A nanobody against serine O-acetyltransferase

A leucine on a short strand of Francisella orientalis serine O-acetyltransferase offers a binder both a greasy side chain and a backbone free to hydrogen-bond. The starting nanobody lays its CDR3 loop along this strand and reaches the leucine with CDR2. All structures and binding effects here are calculated, and only experiment could confirm them.

Target: MVIGETAVVGNYVSLYHGVTLRSSGNPKLRHTKRHPTVEDEVIIGAGTKILGNITIGKHCRVSPNSVLMESMEPYTTALPIQIKIVHQLTQKINSAM

Starting nanobody: QVQLVESGGGSVQAGGSLRLSCAASGSTESLNLMAWFRQAPGKGREGVAVIFRGQPIGDAVKGRFTISQDNAKNTLYLQMNSLKPEDTAMYYCAADNREPRNFLFFSEKSFKYWGQGTQVTVSS

The predicted pose of the binder on its target:
């Protein structure tokens, strides 16, 4: 688990193993508020990386093994949409049948 | 200009099953997102399951619920198994024409169109 020096974590937050709260890596932001803010009662799934000076609103849930680089409004669940080239090919074959 | 009408709600004993239906009508060709939400008395409206272009996204209620869609009939389904008293709520169908890219941000604010709801009551 990596928590950047300017990260803010609220009350009753669950950060599962391997969660990372990091800056975007922009060197011009060195010595500034550049890490995420995680508000109260947020749940972040295992292995997820939260990058940049963004805010994860209260009661949000973030799926495991994700990379999130934008803020979330409160009471929101972030679900990754995967591009599955193999799945797309299978769908085309099944539709043609 | 989309109308959503839920059906299939009712009363059932704990451990039972129900299948909810949502019929979509009007300008349905661009509806990329469809979802089920629920609201228990005294609580906010929470997301239950979501489907993007026919693909269920995430895991619905610890795998007890399954969302599916019949594109030919513009109908969304929620199969609810192993029902518990805490599943008692008004269930709402929702739809939107957004095309999310890397993330689907699943919240009440993500959906433009809503049905009137159907009541599910689970007794112990």
């Amino acid at each position: 688990m990596v928590i950047g020096e300017t990260a803010v974590v609220g009350n009753y937050v669950s950060l599962y193993h391997g969660v990372t709260l990091r800056s975007s890596g922009n060197p011009k932001l060195r010595h500034t508020k550049r890490h995420p803010t995680v508000e109260d009662e947020v749940i972040i799934g295992a292995g997820t990386k939260i990058l940049g000076n963004i805010t994860i609103g209260k009661h949000c849930r973030v799926s495991p093994n994700s990379v999130l680089m934008e803020s979330m409004e409160p009471y929101t669940t972030a679900l990754p949409i995967q591009i599955k080239i193999v799945h797309q090919l299978t769908q085309k074959i099944n539709s043609a049948m | 200009q989309v109308q959503l009408v839920e059906s299939g709600g009712g009363s059932v004993q704990a451990g039972g099953s129900l299948r909810l239906s949502c019929a979509a009508s009007g300008s349905t060709e661009s509806l990329n997102l469809m979802a089920w939400f629920r609201q228990a008395p005294g609580k906010g409206r929470e997301g239950v399951a979501v489907i993007f272009r026919g693909q269920p996204i995430g895991d619905a209620v610890k795998g007890r619920f399954t969302i599916s869609q019949d594109n030919a009939k513009n109908t969304l389904y929620l199969q609810m198994n192993s029902l518990k008293p805490e599943d008692t709520a008004m269930y709402y169908c929702a739809a939107d024409n957004r095309e999310p890219r890397n993330f689907l941000f699943f919240s009440e604010k993500s959906f433009k169109y809503w049905g009137q709801g159907t009541q599910v009551t689970v007794s112990s």

Numbering is sequential, without an antibody scheme. Mutations are always in the binder, and each mutant is made from and compared with the template, the best design so far.

1. Adding Phe52→Thr, Pro100→Val and Arg101→Lys is predicted to weaken binding greatly. In the template, Phe52 of CDR2 and Pro100 of CDR3 pack against target Ile81, which Arg101 only grazes. The mutant has no reliable pose, but losing both rings plausibly strips away that nonpolar cover.

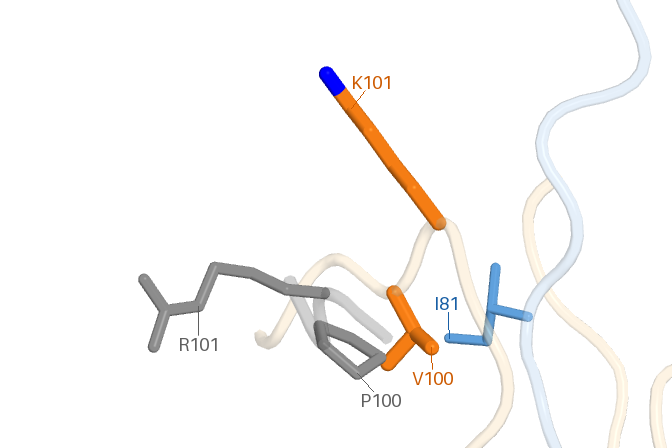
Arg101→Lys and Pro100→Val near target Ile81, overlaid on the template pose, with old side chains gray, new ones orange and target residues blue. The close-ups each come from a single predicted structure, whose polar contacts are dashed; the text counts only contacts that most of the models share.

2. In silico, Leu104→Phe with Phe106→Leu should lower affinity sharply. These CDR3 positions make backbone hydrogen bonds to target Leu79 and Thr77, respectively, and both side chains rest on Leu79. No dependable pose emerges. A ring at 104 may crowd the strand pairing, though the two mutations cannot be separated.

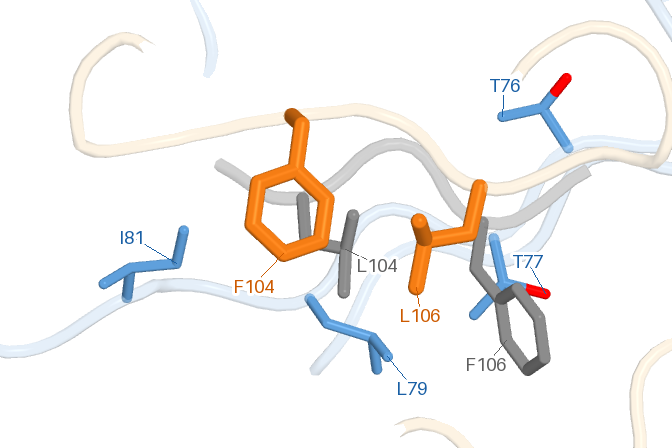
Leu104→Phe and Phe106→Leu, overlaid on the template pose, with target Thr77, Leu79 and Ile81.

3. For Leu31→Phe, Phe103→Tyr and Lys109→Gly, the forecast is a steep decline in affinity, with no settled pose. Leu31 of CDR1 has no lasting target contact. In CDR3, Phe103 lies against target Ser66, Val67, Ala78 and Pro80, and Lys109 forms a salt bridge with target Glu73. Burying a hydroxyl and removing the charge could each be costly.

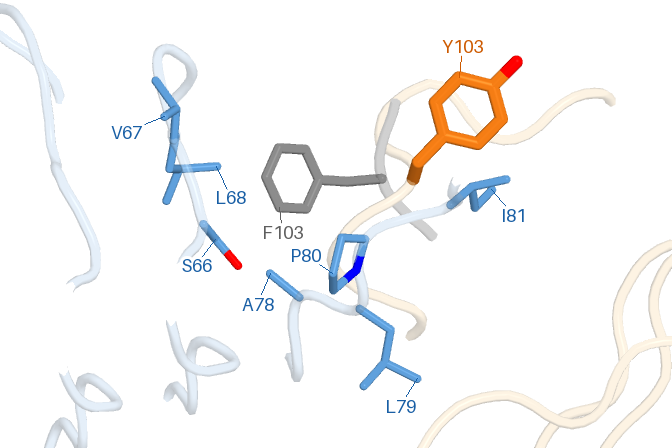
Phe103→Tyr, overlaid on the template pose, with target Ser66, Val67, Ala78 and Pro80.

4. The mutant bearing Gly58→Ala, Leu104→Arg and Phe106→Tyr shows much reduced predicted binding, and its placement is uncertain. Gly58 of CDR2 only brushes target Leu79. Arginine at 104 would put a charge where leucine covers target Leu79 and Ile81, a likely but unisolated cause.

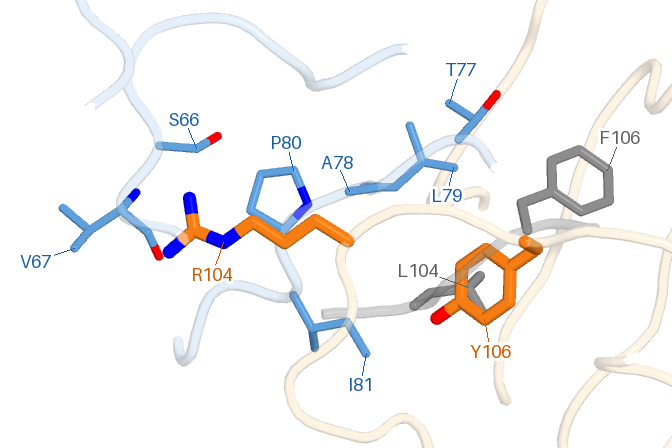
Phe106→Tyr and Leu104→Arg, overlaid on the template pose, with target Thr77, Leu79 and Ile81.

5. Carrying Val50→Phe and Phe103→Ile, the modelled complex appears far less stable than the template. Val50 of CDR2 sits at the fringe of target Leu79, where a ring may not fit, while isoleucine reshapes the contact around target Ser66. Without a trustworthy pose, neither explanation can be checked.

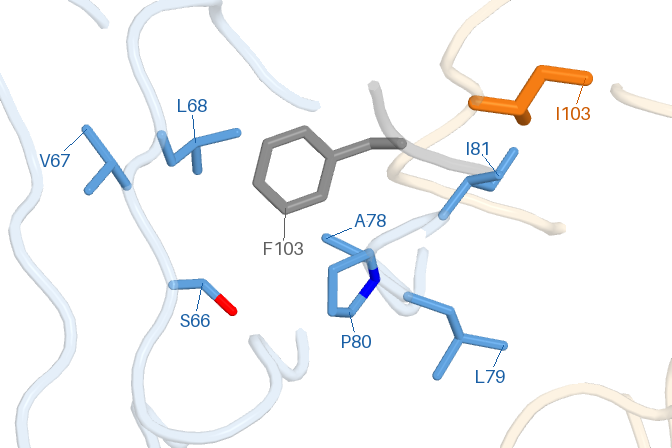
Phe103→Ile, overlaid on the template pose, with target Ser66, Val67, Ala78 and Pro80.

6. By calculation, Phe52→Tyr, Arg101→Lys and Phe106→Trp together compromise binding severely. Each keeps its chemical class, yet the mutant cannot be placed with confidence. The enlarged rings may be too much for the spaces beside target Ile81 and Leu79 that Phe52 and Phe106 occupy.

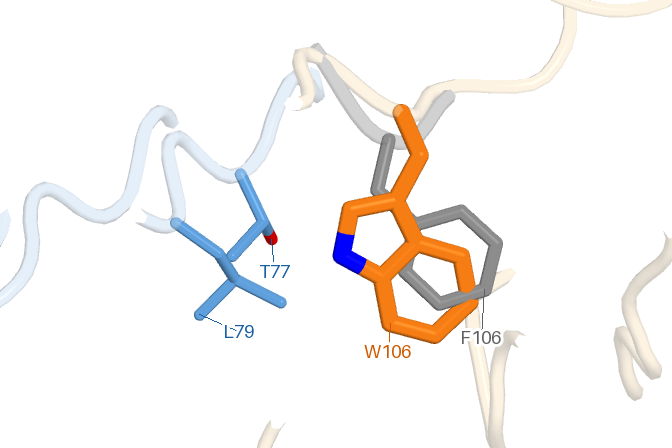
Phe106→Trp with target Thr77 and Leu79.

7. Introducing Ile57→Arg, Phe105→Pro and Ser107→Lys is expected to make binding much weaker, leaving no clear pose. Ile57 of CDR2 touches target Leu79, and Ser107 of CDR3 touches target Thr76. Phe105 spreads across target Leu68, Glu70, Met72, Thr76 and Ala78. Proline could hardly fill that hollow and would also constrain the backbone between the strand-pairing residues.

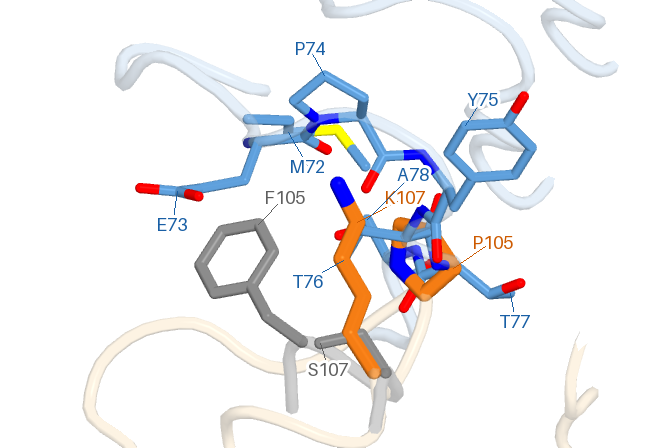
Phe105→Pro and Ser107→Lys, overlaid on the template pose, with target Met72, Thr76 and Ala78.

8. In silico, Pro100→Tyr with Phe105→Val should reduce affinity substantially. Again the pose is unresolved. Valine is hydrophobic but probably too short to reach across target Leu68 and Met72, and tyrosine replaces the compact ring lying on target Ile81.

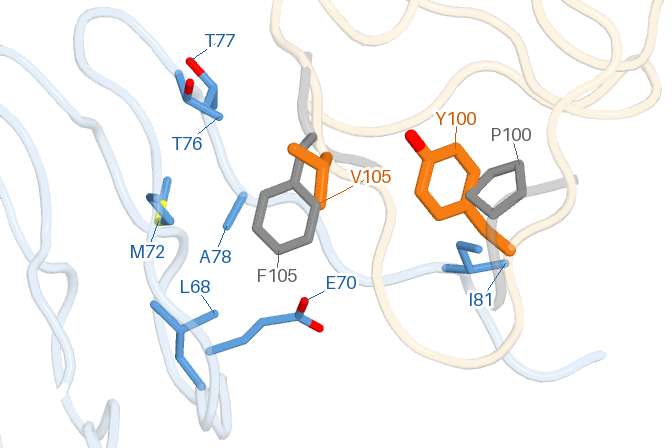
Phe105→Val and Pro100→Tyr with target Leu68, Met72, Ala78 and Ile81.

9. For Pro100→Gly alone, predicted affinity falls far below the template's, and no convincing pose remains. Proline both contacts target Ile81 and restricts the CDR3 backbone, whereas glycine offers neither side chain nor stiffness. Either role could matter, consistent with the losses in the mutants containing valine or tyrosine here.

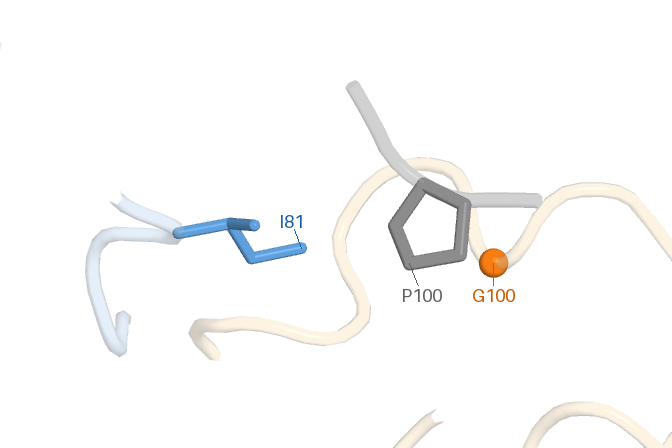
Pro100→Gly, overlaid on the template pose, with target Ile81.

10. The Ile57→Thr mutant shows greatly reduced binding in the model and has no secure pose. Threonine keeps the branched shape but offers less nonpolar surface to target Leu79. This template may depend on that contact, although the size of the loss is hard to explain.

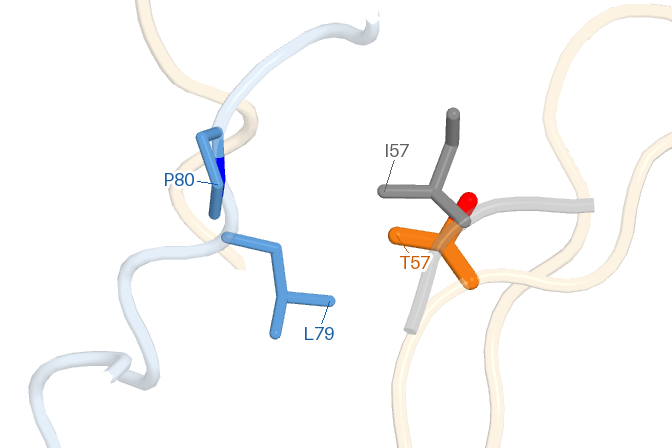
Ile57→Thr with target Leu79 and Pro80.

11. With Phe103→Pro and Phe105→Leu, the computed complex appears much less stable, and its arrangement is in doubt. Both rings that cover the target surface around Ala78 are gone. Lost packing and a proline next to the strand pairing are both possible causes.

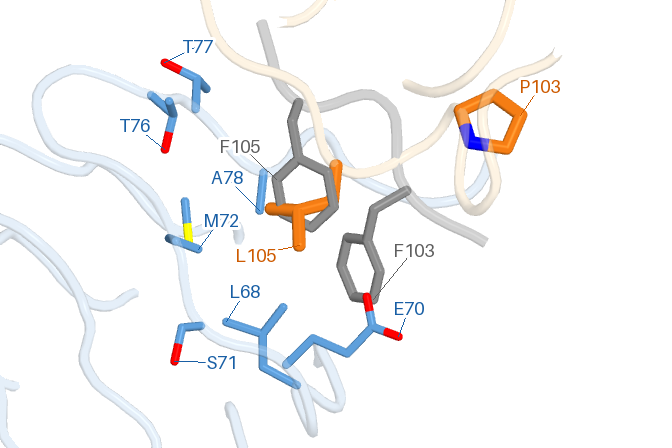
Phe105→Leu and Phe103→Pro with target Leu68, Met72, Thr76 and Ala78.

12. According to the calculation, Asn102→Arg with Leu104→Ile boosts binding. In CDR3, Arg102 keeps the backbone hydrogen bond that asparagine makes to target Ile81. Ile104 keeps its backbone bond to target Leu79 and its packing on Ile81, but no longer packs on Leu79. The contacts do not explain the gain, though isoleucine's preference for extended backbones may help. This mutant becomes the template.

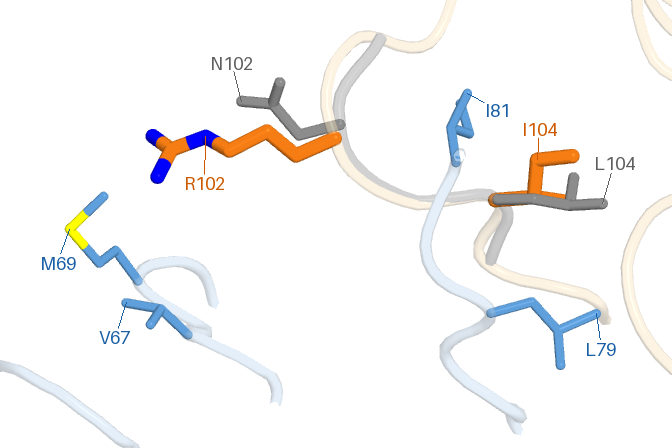
Leu104→Ile and Asn102→Arg with target Leu79 and Ile81.

13. Adding Phe103→Tyr, Ile104→Leu and Phe105→Tyr should, by prediction, make binding far weaker. Tyr103 hydrogen-bonds to the backbone of target Val67 but gives up packing on Val67 and Ala78. Tyr105 keeps its neighbors and adds a hydrogen bond to target Glu70, while Leu104 regains packing on target Leu79. The new bonds may not repay the cost of taking hydroxyls out of water, and the reversal at 104 may also contribute.

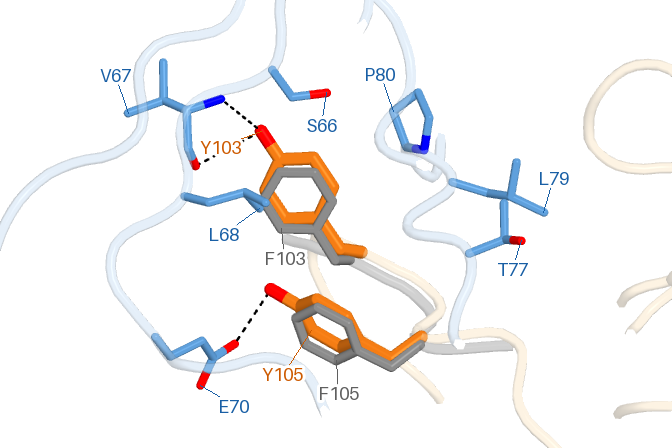
Phe103→Tyr and Phe105→Tyr with target Ser66, Val67, Leu68 and Glu70.

14. In silico, Ile57→Thr, Phe103→Leu and Ser107→Gly together should raise affinity. Thr57 still rests on target Leu79. Leu103 retains only target Ser66 and Leu68 from the ring's broader footprint, and Gly107 just skims target Tyr75 and Thr76. Arg102 loses its backbone bond, and the Lys109 salt bridge to target Glu73 becomes simple packing. These thinner contacts do not account for the gain. All three mutations enter the template, including one that is harmful alone in mutant 10, so context evidently matters.

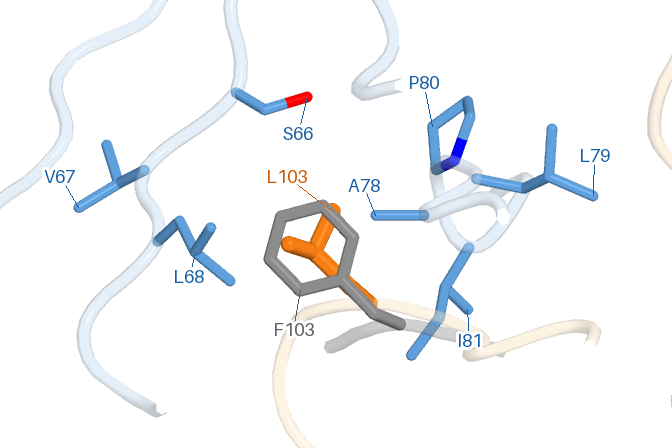
Phe103→Leu with target Ser66, Val67, Leu68 and Pro80.

15. For Phe106→Leu, the estimate is an improvement in affinity over the template. Leucine preserves both the backbone bond to target Thr77 and the packing on target Leu79, so a smaller side chain may simply fit more easily. The loss in mutant 2 may therefore reflect Phe104 or the older template. Leu106 is carried forward.

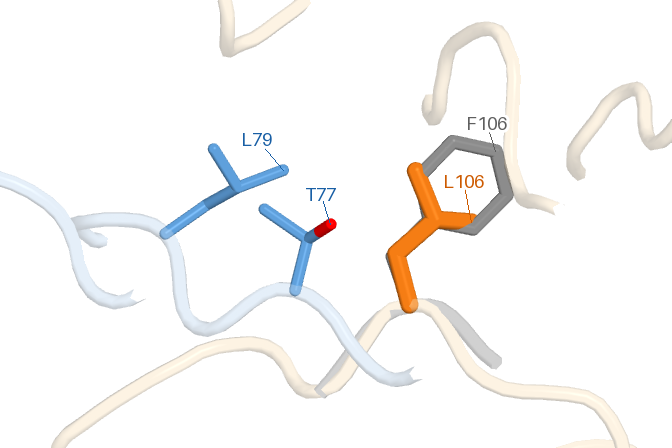
Phe106→Leu with target Thr77 and Leu79.

16. The Val50→Trp mutant shows sharply reduced predicted binding. Tryptophan packs on target Leu79, which valine scarcely reaches, but Thr57 loses Leu79 and Leu103 loses target Ser66. The large ring seems to displace its neighbors, which would also fit the result with phenylalanine here in mutant 5.

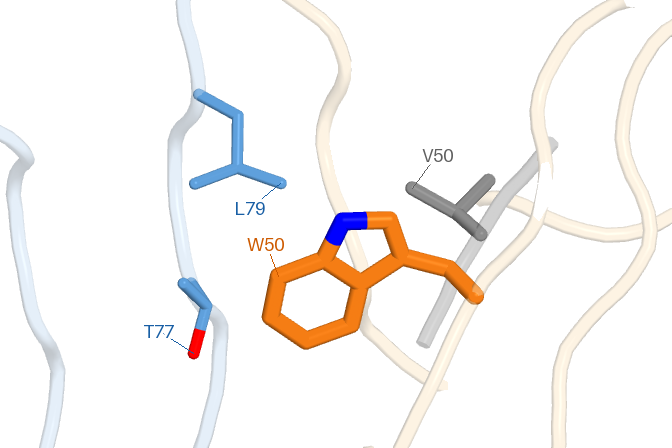
Val50→Trp with target Thr77 and Leu79.

17. Carrying Ile104→Val and Leu106→Ile, the modelled complex appears far less stable than the template. Both backbone bonds persist, Val104 still meets target Ile81, and Arg102 even recovers its bond to Ile81. However, Ile106 no longer packs on target Leu79. That loss, or the shorter side chain at 104, probably outweighs the regained bond.

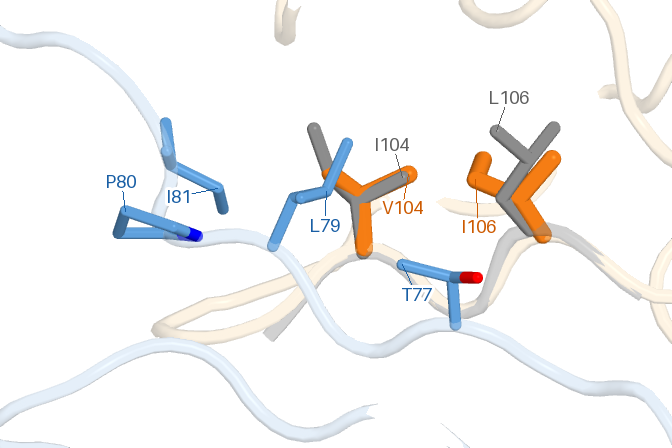
Ile104→Val and Leu106→Ile with target Thr77, Leu79 and Ile81.

The best design is mutant 15, which combines Ile57→Thr, Asn102→Arg, Phe103→Leu, Leu104→Ile, Phe106→Leu and Ser107→Gly. It is predicted to bind far better than the starting nanobody, with a confidently modelled interface.

Final nanobody: QVQLVESGGGSVQAGGSLRLSCAASGSTESLNLMAWFRQAPGKGREGVAVIFRGQPTGDAVKGRFTISQDNAKNTLYLQMNSLKPEDTAMYYCAADNREPRRLIFLGEKSFKYWGQGTQVTVSS

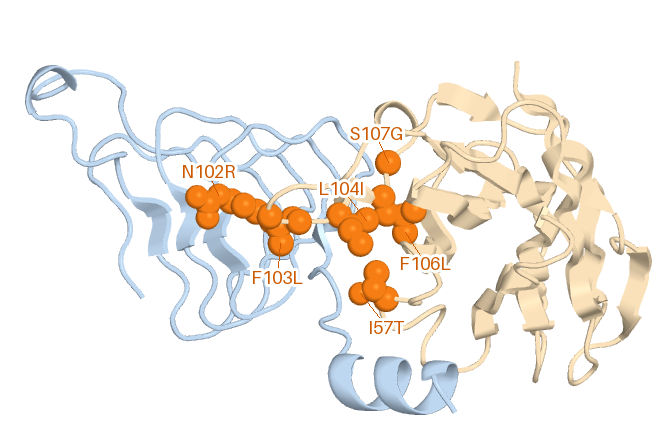
The whole final complex, with the target pale blue, the binder pale orange and side chains that differ from the start as orange spheres.

The predictions favor a CDR3 that pairs its backbone with target Thr77 and Leu79 and surrounds those bonds with closely fitted nonpolar side chains. At binder positions 104 and 106 they prefer medium aliphatic residues, isoleucine against target Ile81 and leucine against target Leu79. Phe105 fills the hollow lined by target Leu68, Glu70, Met72, Thr76 and Ala78, and every mutant replacing it fares worse, though none does so in isolation. Binder Pro100 and Phe52 complete the cover on Ile81. At the edges, binder Leu103 meets target Ser66, Gln55 and Thr57 meet target Gln82, Thr57 also touches Leu79, and Lys109 rests on target Glu73.

The predictions disfavor bulk at binder position 50 and the loss of Pro100. Less directly, they argue against tyrosine at 103 or 105, charge or a ring at 104, and larger rings or isoleucine at 106. On this surface, they appear to reward side-chain fit more than additional hydrogen bonds.